# Editing a nanobody against a Pseudomonas aeruginosa LysR protein

The target is a LysR substrate-binding domain-containing protein from Pseudomonas aeruginosa.

Target sequence: SSAPDAALQMDPEIFPSLHLGRTEMLPVCAVNAEGQPLFDLENGQSVPLLAYSASAFLGRGVNLLLRQRNLRYTTVYETAMADSLKSMALQGMGVAWVPRLSVVNELERGELAICGGPQWFVPQEIRLYRCALVRKAAIRLLWRKLEGGLGSVE

Starting nanobody, the first template, numbered sequentially: QVQLQESGGGLVQAGGSLKLSCTASGLTSNNYVMGWFRQIARKKREFVASIMVKFGVTNYLDSVKGRFIISRDDAKNTLYLQMNSLKPEDTAVYYCAARPNGGLNDRAEKYDYWGQGTQVTVSS

All structures and outcomes here are computed predictions, untested by experiment.

## Design 1: methionine 52 to alanine, phenylalanine 55 to tyrosine

What follows from trimming one side chain in the binder's CDR2 loop and adding a hydroxyl to another?

Result: Predicted binding is reduced, so the template stays. Neither nanobody is placed reliably on the target, so contacts cannot explain the difference.

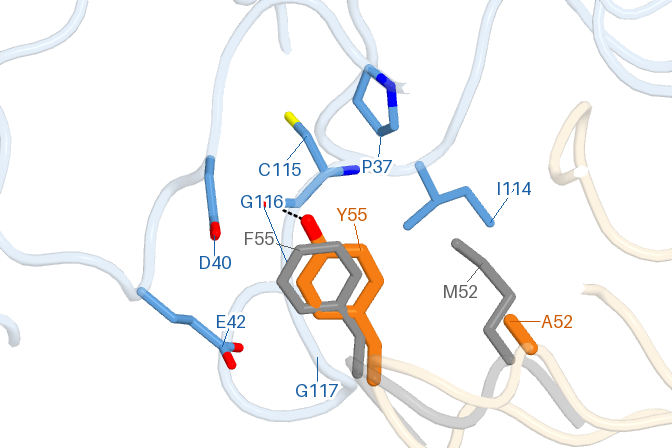
Methionine 52 to alanine and phenylalanine 55 to tyrosine, with old side chains gray, new ones orange and target residues, including Asp40 and Ile114, blue. Each close-up shows one of several predicted models, with close polar atoms joined by dashes; only those that persist from model to model count as bonds in the text.

## Design 2: phenylalanine 55 to lysine, glycine 56 to glutamine

How does CDR2 fare with a positive charge and an amide?

Result: This design is inferior by the score and is dropped. Its placement is also uncertain, leaving the cause open.

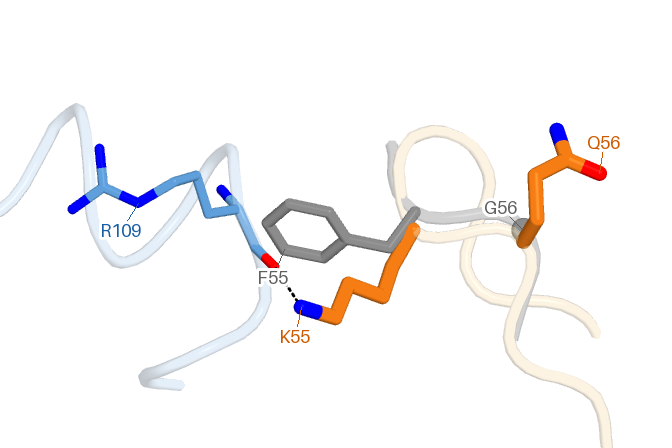
Phenylalanine 55 to lysine and glycine 56 to glutamine with target Arg109, the old binder overlaid on the new pose.

## Design 3: glycine 56 to alanine, glycine 102 to tyrosine

What if flexible glycines in CDR2 and CDR3 acquire side chains?

Result: Predicted affinity increases, and this becomes the template. A credible pose emerges, with binder Tyr102 against target Gly35 and binder Ala56 grazing target Pro118. Added surface or stiffer loops may help, but neither edit can be credited alone.

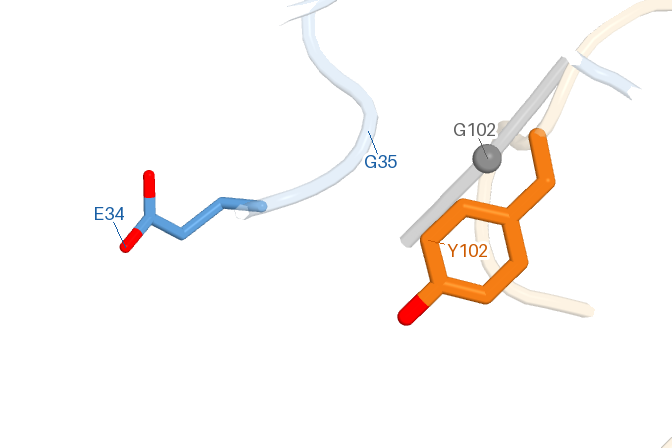
Glycine 102 to tyrosine, with target Glu34 and Gly35.

## Design 4: phenylalanine 55 to tyrosine, valine 57 to proline

What do a hydroxyl and a proline do to CDR2?

Result: The predicted loss is large, and both edits are discarded. In the template, Phe55 lies against target Asp40, Glu42 and the Cys115–Gly117 loop, while binder Val57 meets target Pro118 and Phe121. The edited nanobody has no dependable pose, perhaps because proline distorts CDR2.

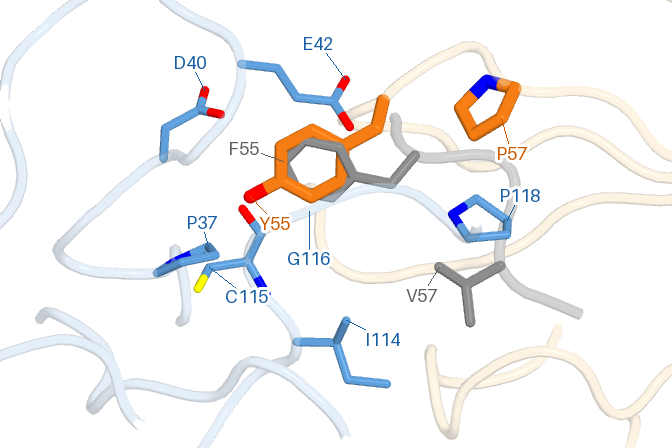
Phenylalanine 55 to tyrosine and valine 57 to proline, with target Asp40, Cys115 and Pro118.

## Design 5: valine 57 to isoleucine, leucine 104 to tyrosine

How does extra bulk in CDR2 and CDR3 play out?

Result: This is expected to be a much weaker binder, so the template holds. Binder Val57 and Leu104 previously cover hydrophobic target residues, the leucine resting on Ile114. The pose now becomes uncertain, possibly through crowding at either position.

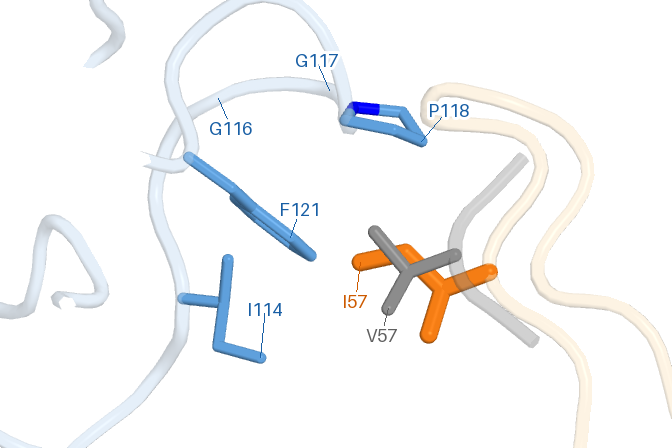
Valine 57 to isoleucine, with target Ile114, Pro118 and Phe121.

## Design 6: lysine 54 to isoleucine, asparagine 105 to leucine

What happens when polar residues in CDR2 and CDR3 turn hydrophobic?

Result: Predicted affinity decreases sharply, and neither edit is kept. The template's Lys54 forms a salt bridge with target Asp40, and its Asn105 hydrogen-bonds to the backbone of target Glu108. Hydrocarbon side chains can do neither, which may explain why no reliable pose remains.

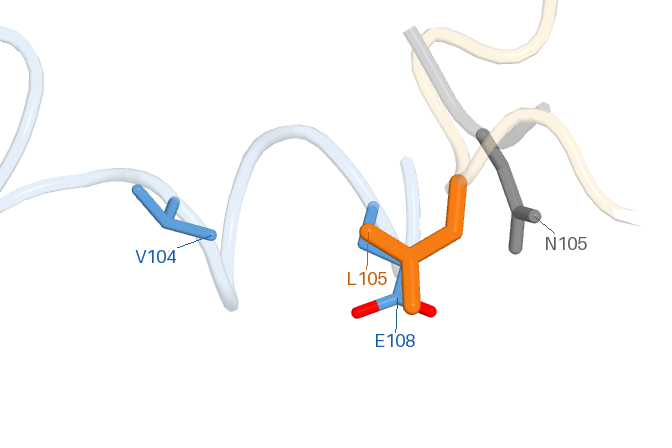
Asparagine 105 to leucine with target Val104 and Glu108, the variant overlaid on the earlier pose.

## Design 7: asparagine 31 to lysine

Does a longer, positive side chain in CDR1 matter?

Result: Predicted binding is improved, giving a new template. Where binder Asn31 simply touches target Gln36, Lys31 hydrogen-bonds to it through its backbone. The lysine may therefore act by repositioning the loop, and its charge may suit this acidic site.

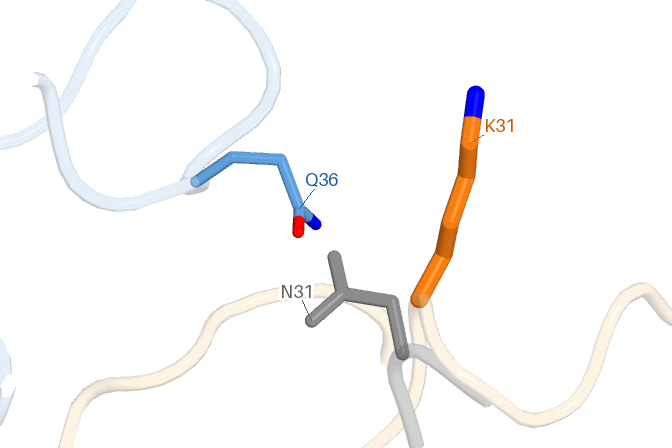
Asparagine 31 to lysine, with target Gln36.

## Design 8: phenylalanine 55 to tryptophan, proline 100 to arginine

What comes of a larger CDR2 ring and another CDR3 charge?

Result: The pair brings a predicted loss and is set aside. Binder Trp55 keeps the phenylalanine's contacts, adding target Gly117 and a hydrogen bond to the Ile114 backbone. Binder residue 100 retains its backbone bond to target Gln36, while binder Val57 shifts from target Ile114 to Pro118. These contacts do not explain the loss.

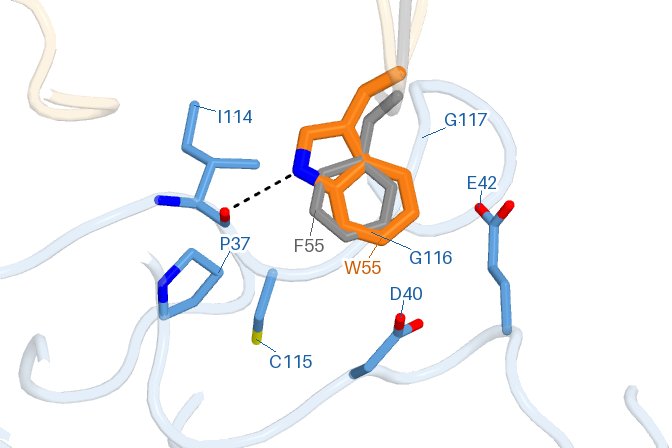
Phenylalanine 55 to tryptophan, with target Asp40, Glu42 and Ile114–Gly117.

## Design 9: phenylalanine 55 to tyrosine, asparagine 105 to glycine

What if the CDR2 ring gains a hydroxyl while CDR3 sheds a side chain?

Result: This design is superior by the score and becomes the template. Binder Tyr55 preserves the ring's packing, reaches target Gly117, and hydrogen-bonds to target Asp40 and the Cys115 backbone. Binder Gly105 gives up the asparagine's bond and only brushes target Glu108, which now forms a salt bridge with binder Arg99.

Binder Met52 and Val57 gain contact with target Ile114 and Pro118 respectively, although binder Leu104 loses its backbone bond to target Leu107. Tyr55 also appears in designs 1 and 4, so any benefit seems to depend on the surrounding sequence.

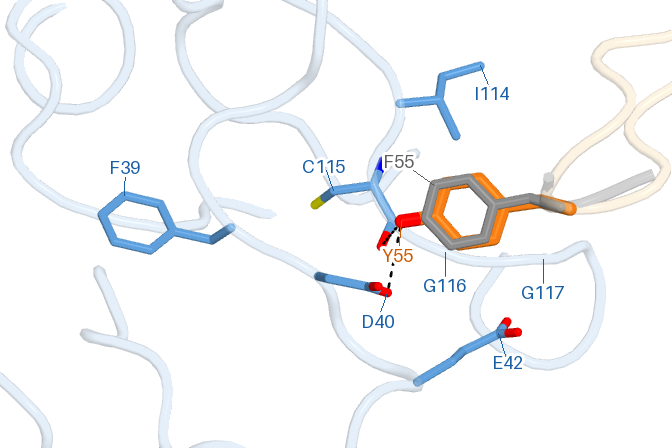
Phenylalanine 55 to tyrosine, with target Asp40, Glu42 and Cys115.

## Design 10: asparagine 101 to valine

How does CDR3 respond when a branched hydrocarbon replaces an amide?

Result: Predicted binding is greatly reduced, and the template stands. Binder Asn101 hydrogen-bonds to target Gln36, whereas valine merely skims target Gly35. The backbone bonds from binder Gly103 and Leu104 to target Leu107 and Glu108 also vanish, suggesting that the asparagine positions the loop.

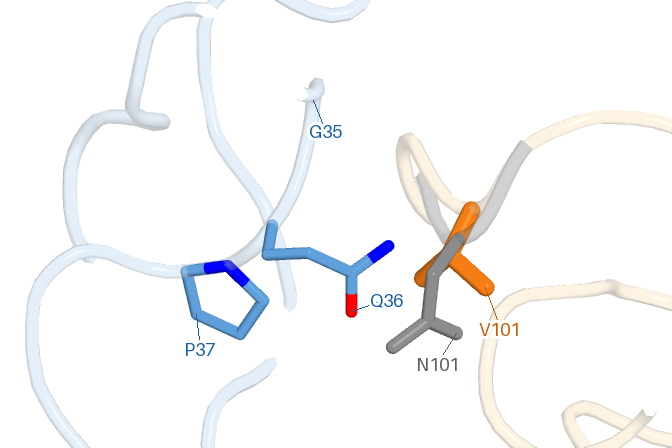
Asparagine 101 to valine, with target Gly35, Gln36 and Pro37.

## Design 11: valine 57 to methionine

What does a longer, flexible hydrophobic side chain do in CDR2?

Result: A large predicted loss follows, so valine stays. Binder Met57 still meets target Phe121 but trades Pro118 for Ile114. Despite new contacts from binder Pro100 and Tyr102, the binder loses Tyr55 packing with target Asp40, Tyr102 packing with target Gly110, and its Gly103 backbone bond. The extra length may displace both loops.

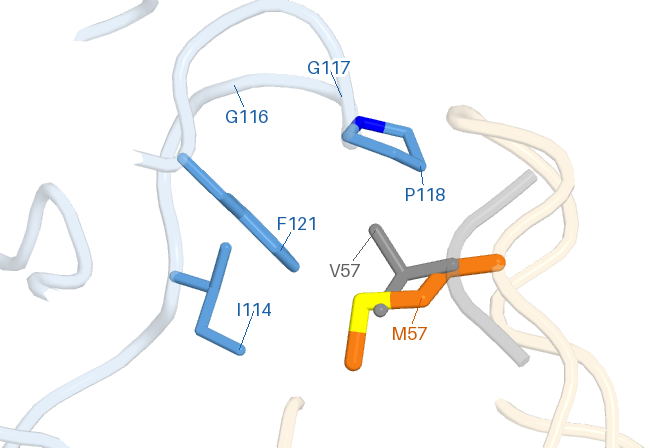
Valine 57 to methionine, with target Ile114, Pro118 and Phe121.

## Design 12: alanine 56 to isoleucine

And if the neighbouring CDR2 residue grows?

Result: Predicted affinity decreases, and alanine is retained. Either side chain scarcely reaches target Pro118, so the effect is probably indirect. Binder Tyr102 moves from target Gly110 to Pro37, and binder Gly103 loses its bond to target Leu107.

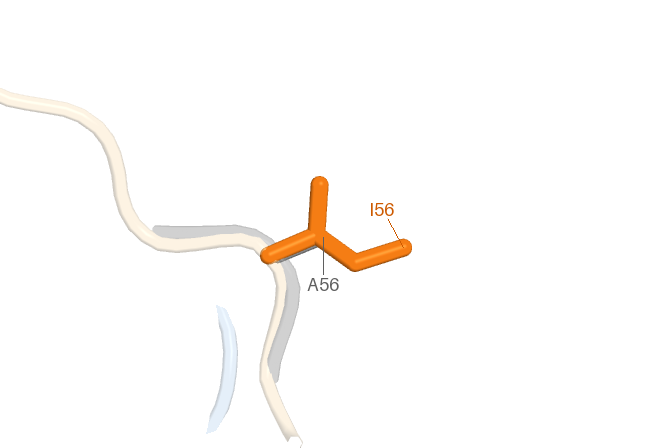
Alanine 56 to isoleucine, with no target residue near enough to draw.

## Design 13: tyrosine 55 to histidine, tyrosine 102 to isoleucine

How do smaller residues compare with these CDR2 and CDR3 tyrosines?

Result: The design is far inferior by the score and is dropped. Binder His55 hydrogen-bonds to target Glu42 but leaves Asp40 and Cys115. Binder Ile102 meets target Ala113 instead of Glu108 and Gly110. The binder also loses its Gly103 bond and its Val57 contact with target Pro118. Either edit could be responsible.

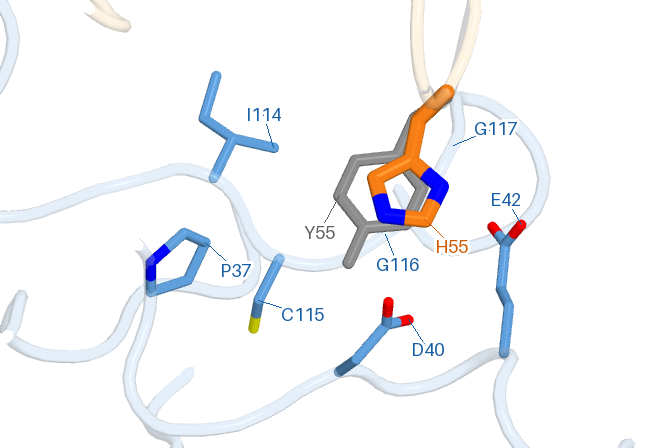
Tyrosine 55 to histidine, with target Asp40, Glu42 and Cys115.

## Design 14: tyrosine 55 to leucine, asparagine 101 to threonine

What about an aliphatic residue in CDR2 with a shorter polar one in CDR3?

Result: A much weaker binder is expected, leaving the template in place. No trustworthy pose emerges. Leucine cannot reproduce the tyrosine's hydrogen bonds to target Asp40 and Cys115, and threonine may not reach target Gln36.

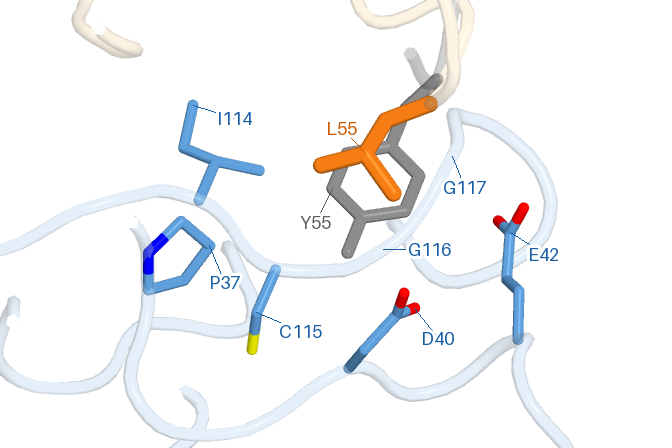
Tyrosine 55 to leucine, with target Asp40, Glu42 and Cys115.

## Design 15: lysine 31 to glutamine, arginine 107 to asparagine

What happens when neutral amides replace charges in CDR1 and CDR3?

Result: Predicted affinity decreases steeply, so both charges stay. Binder Gln31 touches target Gln36 without the earlier backbone bond. Binder Asn107 keeps the arginine's contact with target Glu108 and adds a hydrogen bond, yet binder Gly103 and Leu104 lose theirs. Less attraction to the acidic surface may contribute.

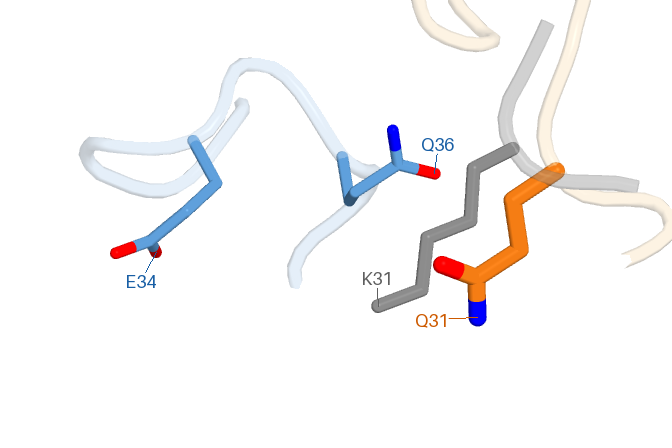
Lysine 31 to glutamine, with target Glu34 and Gln36.

## Design 16: tyrosine 102 to arginine, arginine 107 to tryptophan

What if aromatic and positive character swap places in CDR3?

Result: Predicted binding is reduced, and the template is kept. Binder Arg102 retains target Gly110 but not Glu108, which binder Trp107 touches as the arginine does in the template. Binder Gly105 gains a backbone bond to that glutamate, while binder Gly103 loses its bond to target Leu107, suggesting a less favorable loop position.

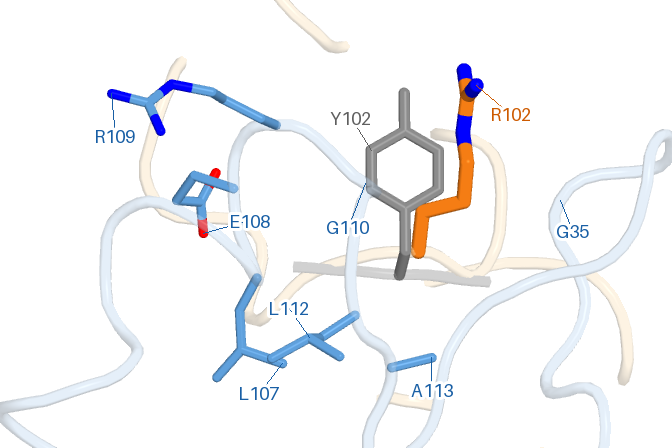
Tyrosine 102 to arginine, with target Leu107, Glu108 and Gly110.

## What does this target want from a binder?

Design 9 is the best overall, far superior to the start by the score. It carries asparagine 31 to lysine, phenylalanine 55 to tyrosine, glycine 56 to alanine, glycine 102 to tyrosine and asparagine 105 to glycine. Its interface is predicted with moderate confidence.

Final sequence: QVQLQESGGGLVQAGGSLKLSCTASGLTSNKYVMGWFRQIARKKREFVASIMVKYAVTNYLDSVKGRFIISRDDAKNTLYLQMNSLKPEDTAVYYCAARPNYGLGDRAEKYDYWGQGTQVTVSS

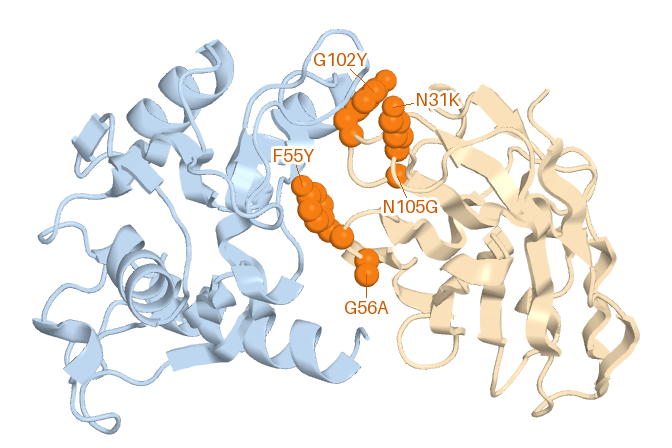
The final complex, with the target pale blue, the binder pale orange and side chains that differ from the start as orange spheres.

In CDR2, the predictions favor Tyr55, whose ring lies along the target's Cys115–Gly117 loop, and positive Lys54, with both engaging target Asp40. They also favor a small Ala56, a hydrophobic Met52 against target Ile114, and a compact Val57 against target Pro118 and Phe121.

Elsewhere, they favor binder Lys31 and the amide of Asn101 at target Gln36. Around target Glu108, the preferred binder offers positive Arg99 and Arg107, aromatic Tyr102 and a minimal Gly105, with its Gly103 and Leu104 backbone bonded to the target's Leu107–Glu108 helical stretch.

The predictions argue against enlarging binder residues 56 or 57 and against valine at 101. Less certainly, since those edits come in pairs, they discourage replacing the interface tyrosines or removing positive charges. New contacts alone are a poor guide, as several designs gain them while losing the binder's Gly103 backbone bond and are expected to bind more weakly.